Nanobody mutations at a mixed polar and hydrophobic site on a Salinicola protein

A surface that mixes hydrophobic side chains with charges of both signs requires a binder to cover nonpolar patches without leaving buried polar groups unpaired. The strands and loops of the target, a DUF2782 domain-containing protein from Salinicola, posed this problem.

Target sequence: MARWPRTTLLLTVLLIGGLSLPAFGQSAVQPRITSQQDDQRTIDEYRVNGKLYAIRIAPNDGKAYFLYDDNGDGDFKRIDAPSVPVPDWVQND

Starting nanobody: QLQLVESGGGLVQAGGSMRLSCAASRNLGALPVGWHRQAPGKQRELVAKIIIDVTNYADSVKGRFTISRDNTKNTVYLQMNSLKVEDTAVYYCAAYESPTDYTYWGQGTQVTVSS

Modelled complex:
Amino acid sequence: MARWPRTTLLLTVLLIGGLSLPAFGQSAVQPRITSQQDDQRTIDEYRVNGKLYAIRIAPNDGKAYFLYDDNGDGDFKRIDAPSVPVPDWVQND
Amino acid sequence: QLQLVESGGGLVQAGGSMRLSCAASRNLGALPVGWHRQAPGKQRELVAKIIIDVTNYADSVKGRFTISRDNTKNTVYLQMNSLKVEDTAVYYCAAYESPTDYTYWGQGTQVTVSS
Repeated sequence: MARWPRTTLLLTVLLIGGLSLPAFGQSAVQPRITSQQDDQRTIDEYRVNGKLYAIRIAPNDGKAYFLYDDNGDGDFKRIDAPSVPVPDWVQND
Repeated sequence: QLQLVESGGGLVQAGGSMRLSCAASRNLGALPVGWHRQAPGKQRELVAKIIIDVTNYADSVKGRFTISRDNTKNTVYLQMNSLKVEDTAVYYCAAYESPTDYTYWGQGTQVTVSS
């Protein structure tokens, strides 16, 4: 009955985003995310190896979207999706 | 609403330098900002853009123009060096939600390069 023994349920609380582990067979590369907020939106900057590859724009009164540099040329494209992959070009030094 | 005001244009001799300013009415944050230009009889073209700290330039201005951002002043600059007569145009500042989706435009500032 004591379903709240410390042990088992901590993994649930510890898992912000739960078991959003890297997929098998991929590098365990995690982006560094830097957040800032202005009057109208939250802005999340996504970097790997110091390289900015994505920016999430979350307007207070609108849908969030990404600006994404898929090939490393600095030409960010708008992606209306809940997430974007870590591109290969930030993983190759 | 965000308003953008360009300044710094005018007459300059070829080979000279000029700095344009794009002042925003409030914090630009991380909004992508671009400078565009339109010469007489030509289509408006992107000259330079800055997204956070990443910059891009049209081939015709690489090595001569530098875009920069000062968020403490809500201002984006375009430093133009080694100016050519073909740089003569009205220069417009734009801030947008994506590289291809401009939400806010300035009124433009004339740059005239004389030989």

All structures and binding effects were computed, and experiments might show otherwise. Numbering ran sequentially along each chain rather than following an antibody scheme. Each nanobody mutant was made from and compared with the working design, the best so far. The starting design had no reliably predicted binding position, so its contacts were unknown.

The first mutant carried Ser98Arg in CDR3, the third binding loop. Predicted affinity was about the same, and the binding position remained uncertain. The mutation was not kept.

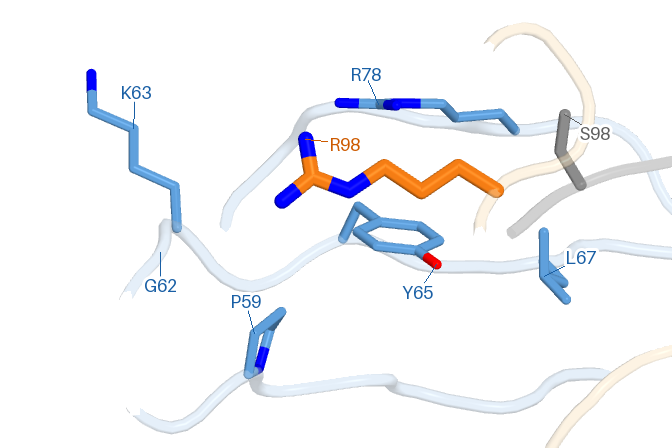
Ser98Arg is shown with the old side chain gray, the new one orange and target residues, including Tyr65 and Arg78, blue. Each close-up shows one of several predicted models, with close polar atoms joined by dashes; the description keeps to bonds found in a majority of the models.

Ala30Phe in CDR1 was paired with Val54Leu in CDR2. In silico, the pair lowered affinity. These larger hydrophobic side chains yielded no dependable complex to explain the loss.

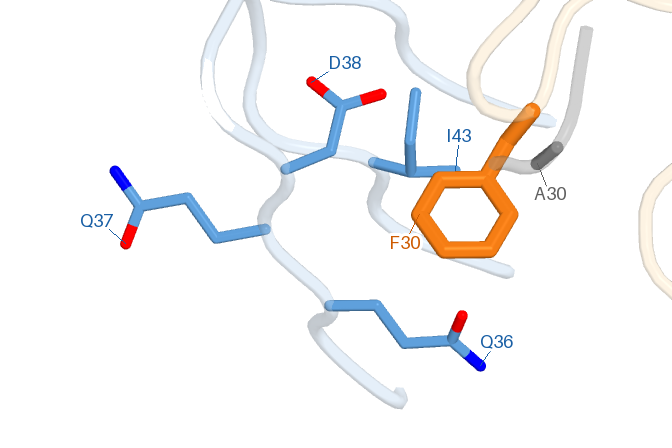
Ala30Phe is shown with target Gln36 and Ile43.

Ile52Tyr and Val54Gln introduced polar groups into CDR2. In this model, they appeared to make binding worse. The interface remained undefined.

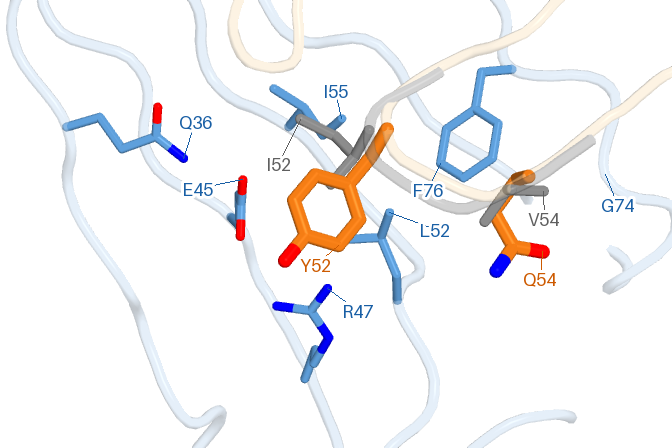
Ile52Tyr and Val54Gln are shown with target Glu45, Leu52 and Phe76.

Ile52Val and Val54Tyr shrank one side chain and enlarged the other. Incorporating them was predicted to reduce affinity, again without interpretable contacts.

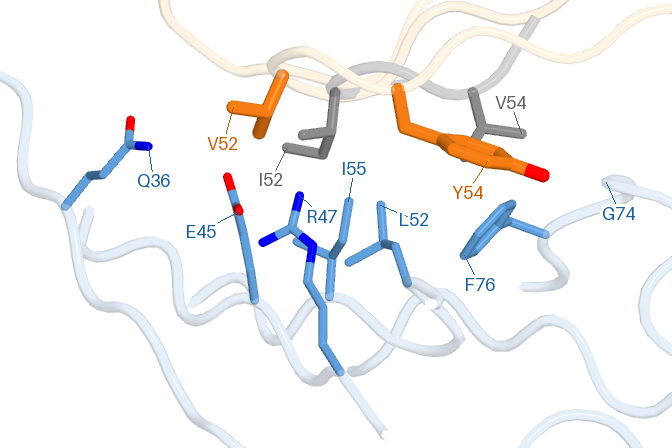
Ile52Val and Val54Tyr are shown with target Leu52, Ile55 and Phe76.

Ile52Arg and Asp53Thr made CDR2 more positive. Once they were in the sequence, computed affinity was lower. Added positive charge alone therefore seemed insufficient.

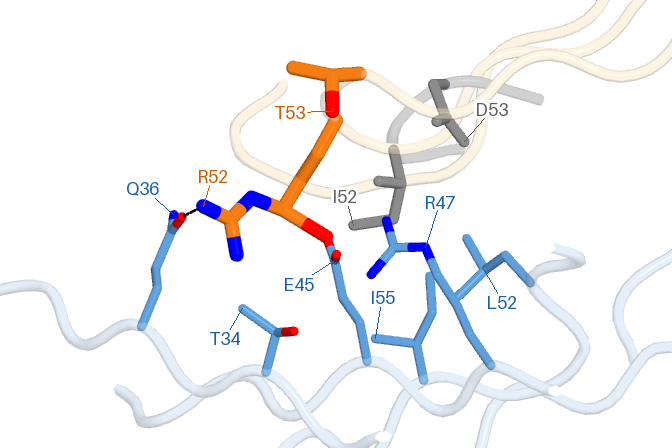
Ile52Arg and Asp53Thr are shown with target Glu45 and Arg47.

Lys49Tyr and Asp53Arg removed one CDR2 charge and reversed another. Per the model, they probably lowered affinity. No clear interface emerged, and the starting sequence remained the working design.

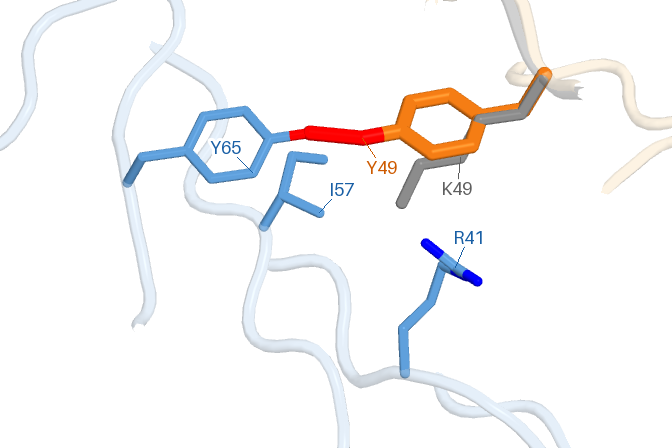
Lys49Tyr is shown with target Arg41, Ile57 and Tyr65, with the old binder superimposed on the new pose.

Val54Arg replaced a short, branched CDR2 side chain with a long, cationic one. Predicted affinity improved greatly, and this mutant became the working design. The binder now had a well-defined position, in which its Arg54 formed a salt bridge with target Asp69, hydrogen-bonded to the target backbone at Leu52 and Gly72, and lay against target Leu52, Phe76 and Trp89. Arginine probably suited this spot because its flat guanidinium group can donate hydrogen bonds in several directions while resting against aromatic rings.

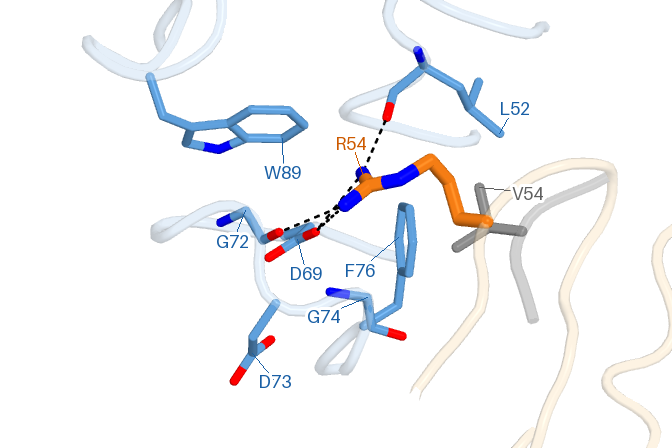
Val54Arg is shown with target Leu52, Asp69, Gly72, Phe76 and Trp89.

Ile51Leu was combined with Ser98Thr. Binder Ile51, in CDR2, had rested on target Ile55 and Phe76, while Ser98 had grazed target Tyr65 and Arg78. In silico, affinity fell, and neither mutation was kept. Leu51 retained its predecessor's partners and also reached target Leu67, whereas Thr98 made no persistent contact. These contacts did not clearly explain the decline.

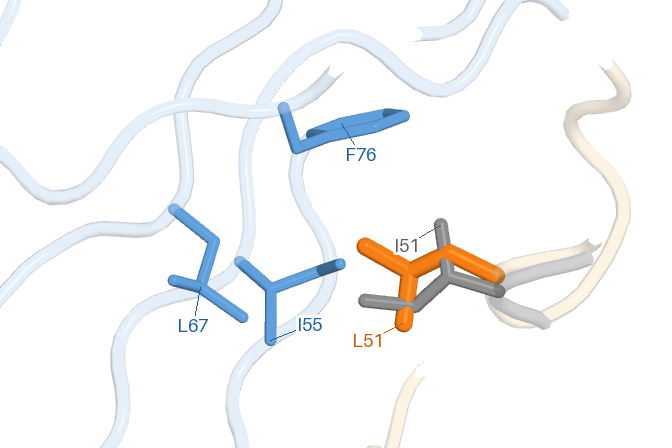
Ile51Leu is shown with target Ile55, Leu67 and Phe76.

Arg54Lys preserved the charge facing target Asp69 but changed the group that had bonded to the target backbone. In this model, it appeared to make binding far worse. The binder could no longer be placed reliably, suggesting that lysine's amine could not replace the shape and hydrogen bonding of guanidinium.

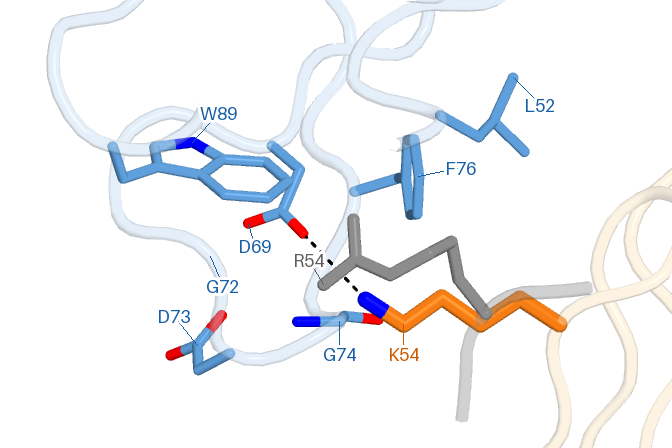
Arg54Lys is shown with target Leu52, Asp69 and Gly72.

Arg54Phe put an aromatic ring where arginine had met target Phe76 and Trp89. Incorporating it was predicted to reduce affinity sharply. The defined interface was lost, probably because phenylalanine offered neither a salt bridge nor side-chain hydrogen bonds.

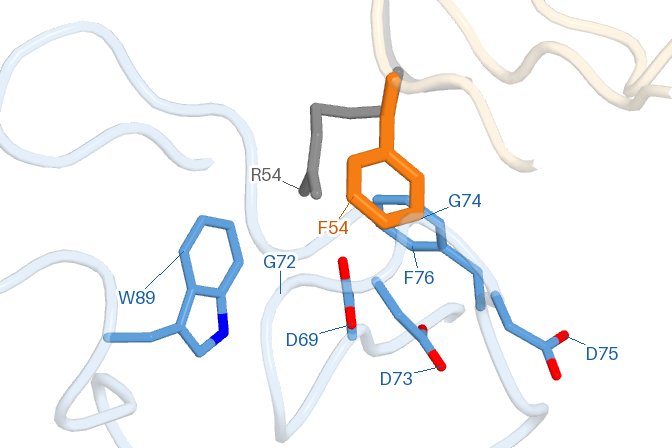
Arg54Phe is superimposed on the earlier pose, with target Asp69, Phe76 and Trp89.

Arg54Leu substituted an aliphatic side chain at the position bordering target Leu52, Phe76 and Trp89. Once it was present, expected affinity was far lower. Placement became uncertain, implying that hydrophobic contact alone was inadequate here. The working design kept Arg54.

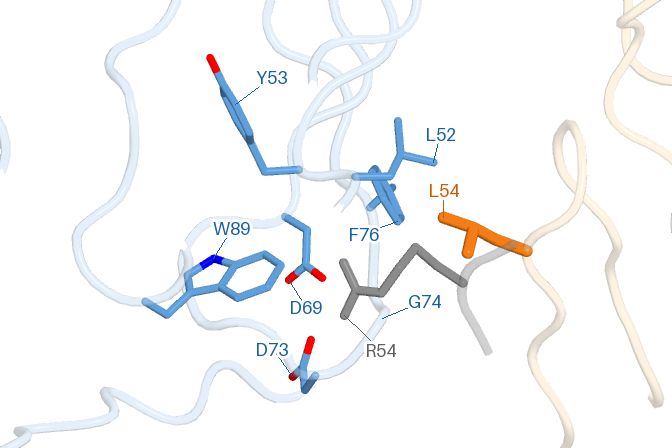
Arg54Leu is shown with target Leu52, Phe76 and Trp89.

Pro32Arg in CDR1 accompanied Asn56Lys in CDR2. Pro32 had lacked a lasting contact, while Asn56 had touched target Gly74 and hydrogen-bonded to the backbone of target Asp73. Per the model, the pair probably boosted affinity, and both were carried forward. Lys56 formed salt bridges with target Asp73 and Asp75, and Arg32 brushed target Phe76. Charge pairing with this acidic loop was a plausible cause, although neither mutation was tested alone.

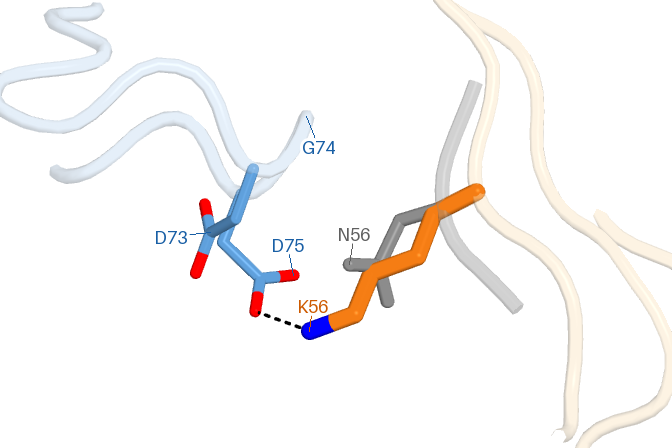
Asn56Lys is shown with target Asp73, Gly74 and Asp75.

Asp53Leu replaced the CDR2 carboxylate that had paired with target Arg47. Predicted affinity worsened greatly, so Asp53 was retained. The mutant had no dependable binding position, consistent with the salt bridge helping to orient CDR2.

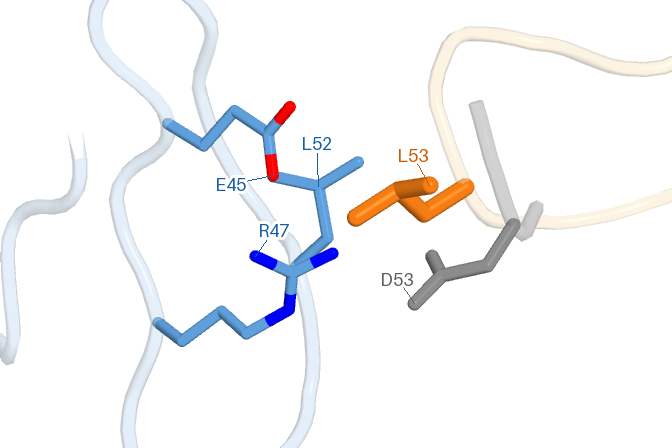
Asp53Leu is superimposed on the earlier pose, with target Glu45, Arg47 and Leu52.

Pro99Leu changed a CDR3 residue that had only skimmed target Tyr65 and Arg78. In silico, it raised affinity and entered the working design. Leu99 lay against target Pro59, and its backbone hydrogen-bonded to target Tyr65. Nearby, binder Glu97 gained a salt bridge with target Arg41, while binder Ser98 gained a hydrogen bond to target Tyr65 and contact with target Leu67. Removing proline frees a backbone NH and relaxes the chain, which may have let the loop settle onto the strands.

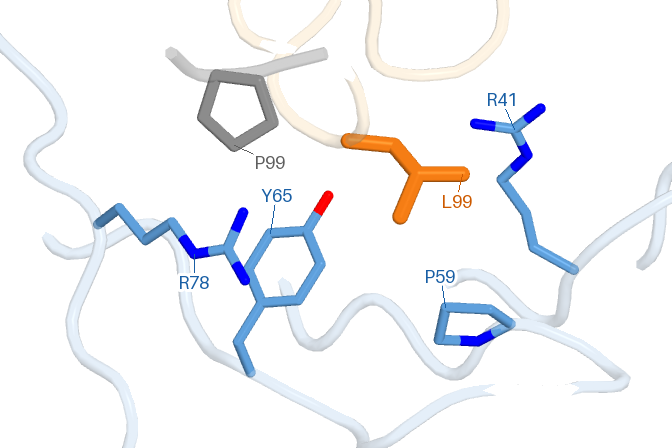
Pro99Leu is shown with target Arg41, Pro59 and Tyr65, with the old binder superimposed on the new pose.

Arg54Gln placed a neutral amide where arginine had engaged target Asp69 and the nearby backbone. In this model, it appeared to make binding far worse and was discarded. No reliable complex remained. Glutamine can donate hydrogen bonds, but it probably lacked the necessary reach and charge.

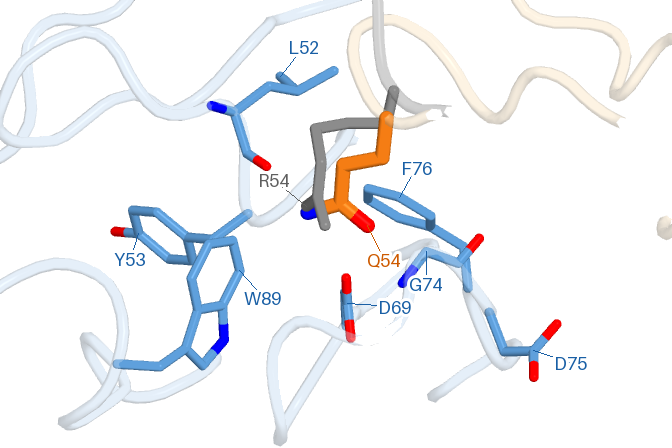
Arg54Gln is superimposed on the earlier pose, with target Leu52, Asp69 and Trp89.

Glu97Asp was paired with Ser98Thr in CDR3. Glu97 had bridged to target Arg41, while Ser98 had touched target Leu67 and hydrogen-bonded to target Tyr65 and, through its own backbone, to target Arg78. Incorporating the pair was predicted to boost affinity, and both were kept. The contacts were unchanged and did not explain the gain, though a shorter acid and a branched alcohol might have held them with less flexibility. Ser98Thr had earlier belonged to an unfavorable pair, so its own contribution remained unresolved.

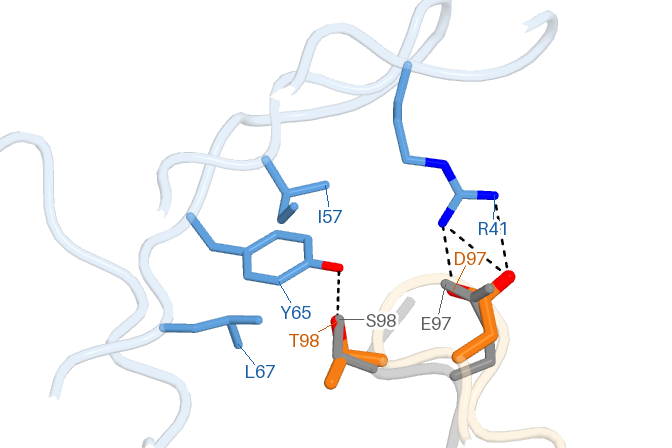
Glu97Asp and Ser98Thr are shown with target Arg41, Tyr65 and Leu67.

Asp97Tyr and Thr98Tyr placed aromatic rings at the positions contacting target Arg41, Tyr65, Leu67 and Arg78. Once they were in the sequence, computed affinity was far lower, and the working design stood. The salt bridge and hydrogen bonds gave way to glancing contacts, suggesting that the rings together were too bulky for the loop to sit closely.

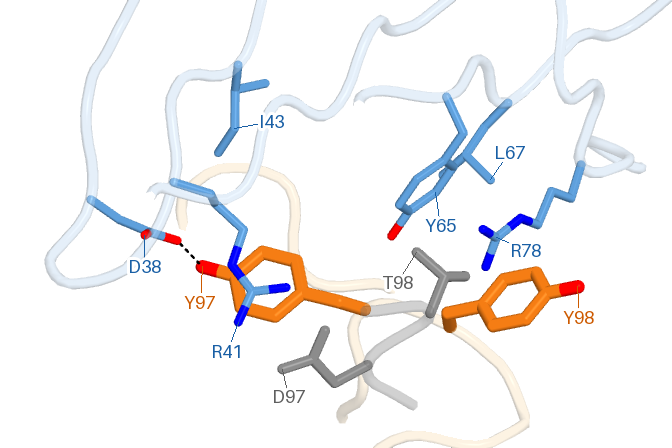
Asp97Tyr and Thr98Tyr are shown with target Arg41, Tyr65, Leu67 and Arg78.

Arg54Leu was repeated in the updated working design, where arginine still linked target Asp69, Leu52 and Gly72. Per the model, it probably lowered affinity severely. The binding position was again undefined, so the contacts added elsewhere apparently could not compensate.

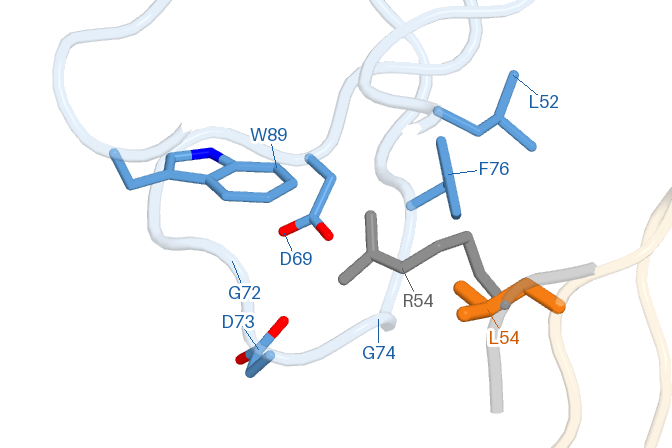
Arg54Leu is shown with target Asp69, Gly72 and Phe76.

Arg32Phe was combined with Arg54Leu. Binder Arg32 had by then formed a hydrogen bond to the backbone of target Phe76, and Arg54 had kept its network around target Asp69. Predicted affinity worsened greatly, and neither mutation was adopted. This mutant did have a defined interface, with Phe32 against target Ile55, Leu67 and Phe76, and Leu54 against target Phe76. Binder Lys49 gained a hydrogen bond to target Gly74, as did binder Thr98 to target Arg41 and Tyr65. However, binder Ile51 lost target Ile55, and binder Lys56 lost its bridge to target Asp73 and its packing against target Asp75. The new contacts apparently could not offset these losses and that of the Arg54 network.

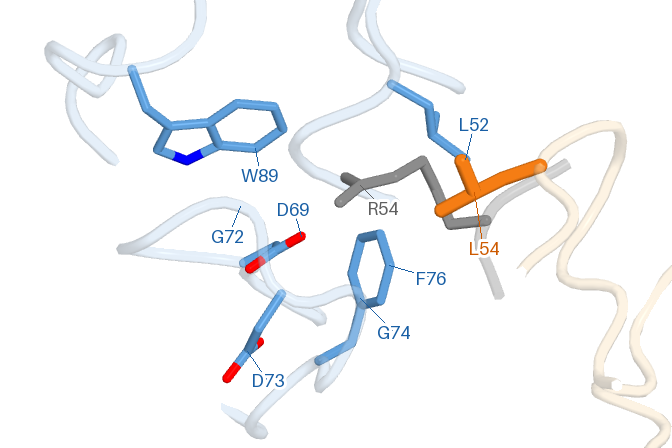
Arg54Leu in the double mutant is shown with target Asp69, Phe76 and Trp89.

The best design overall carried Pro32Arg, Val54Arg, Asn56Lys, Glu97Asp, Ser98Thr and Pro99Leu. It had a confidently modelled interface and was predicted to bind far better than the start.

Final nanobody: QLQLVESGGGLVQAGGSMRLSCAASRNLGALRVGWHRQAPGKQRELVAKIIIDRTKYADSVKGRFTISRDNTKNTVYLQMNSLKVEDTAVYYCAAYDTLTDYTYWGQGTQVTVSS

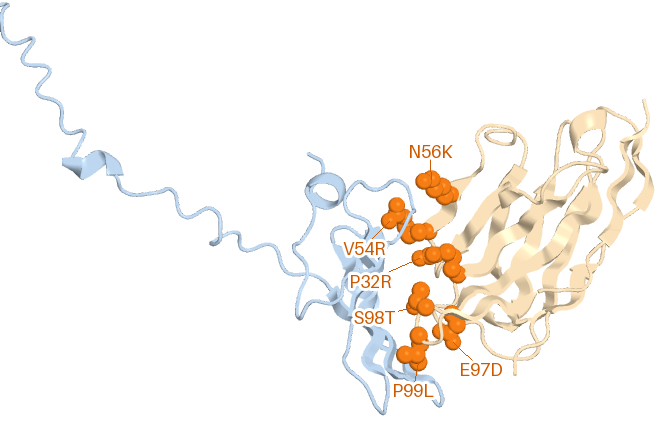
The final complex is shown with the target pale blue, the binder pale orange and side chains differing from the start as orange spheres.

The predictions favored, above all, arginine at binder position 54, where it joined target Asp69, the target backbone and neighboring aromatic rings. Around it, they favored matched charges in CDR2, with Asp53 facing target Arg47, and Lys49 and Lys56 facing the acidic target loop containing Asp73 and Asp75. Binder Ile51 and Ile52 covered the hydrophobic patch of target Leu52, Ile55 and Phe76. In CDR1, Ala30 met target Ile43 and Arg32 bonded to the backbone of target Phe76. In CDR3, the preferred combination was a short acid at 97 for target Arg41, a small hydroxyl-bearing residue at 98 for target Tyr65, and leucine rather than proline at 99 beside target Pro59.

The evidence was firmest at binder positions 53, 54 and 99, where single mutations changed predicted affinity. The predictions disfavored replacing Arg54, even with lysine, exchanging Asp53 for leucine, and placing bulky aromatic residues at both 97 and 98.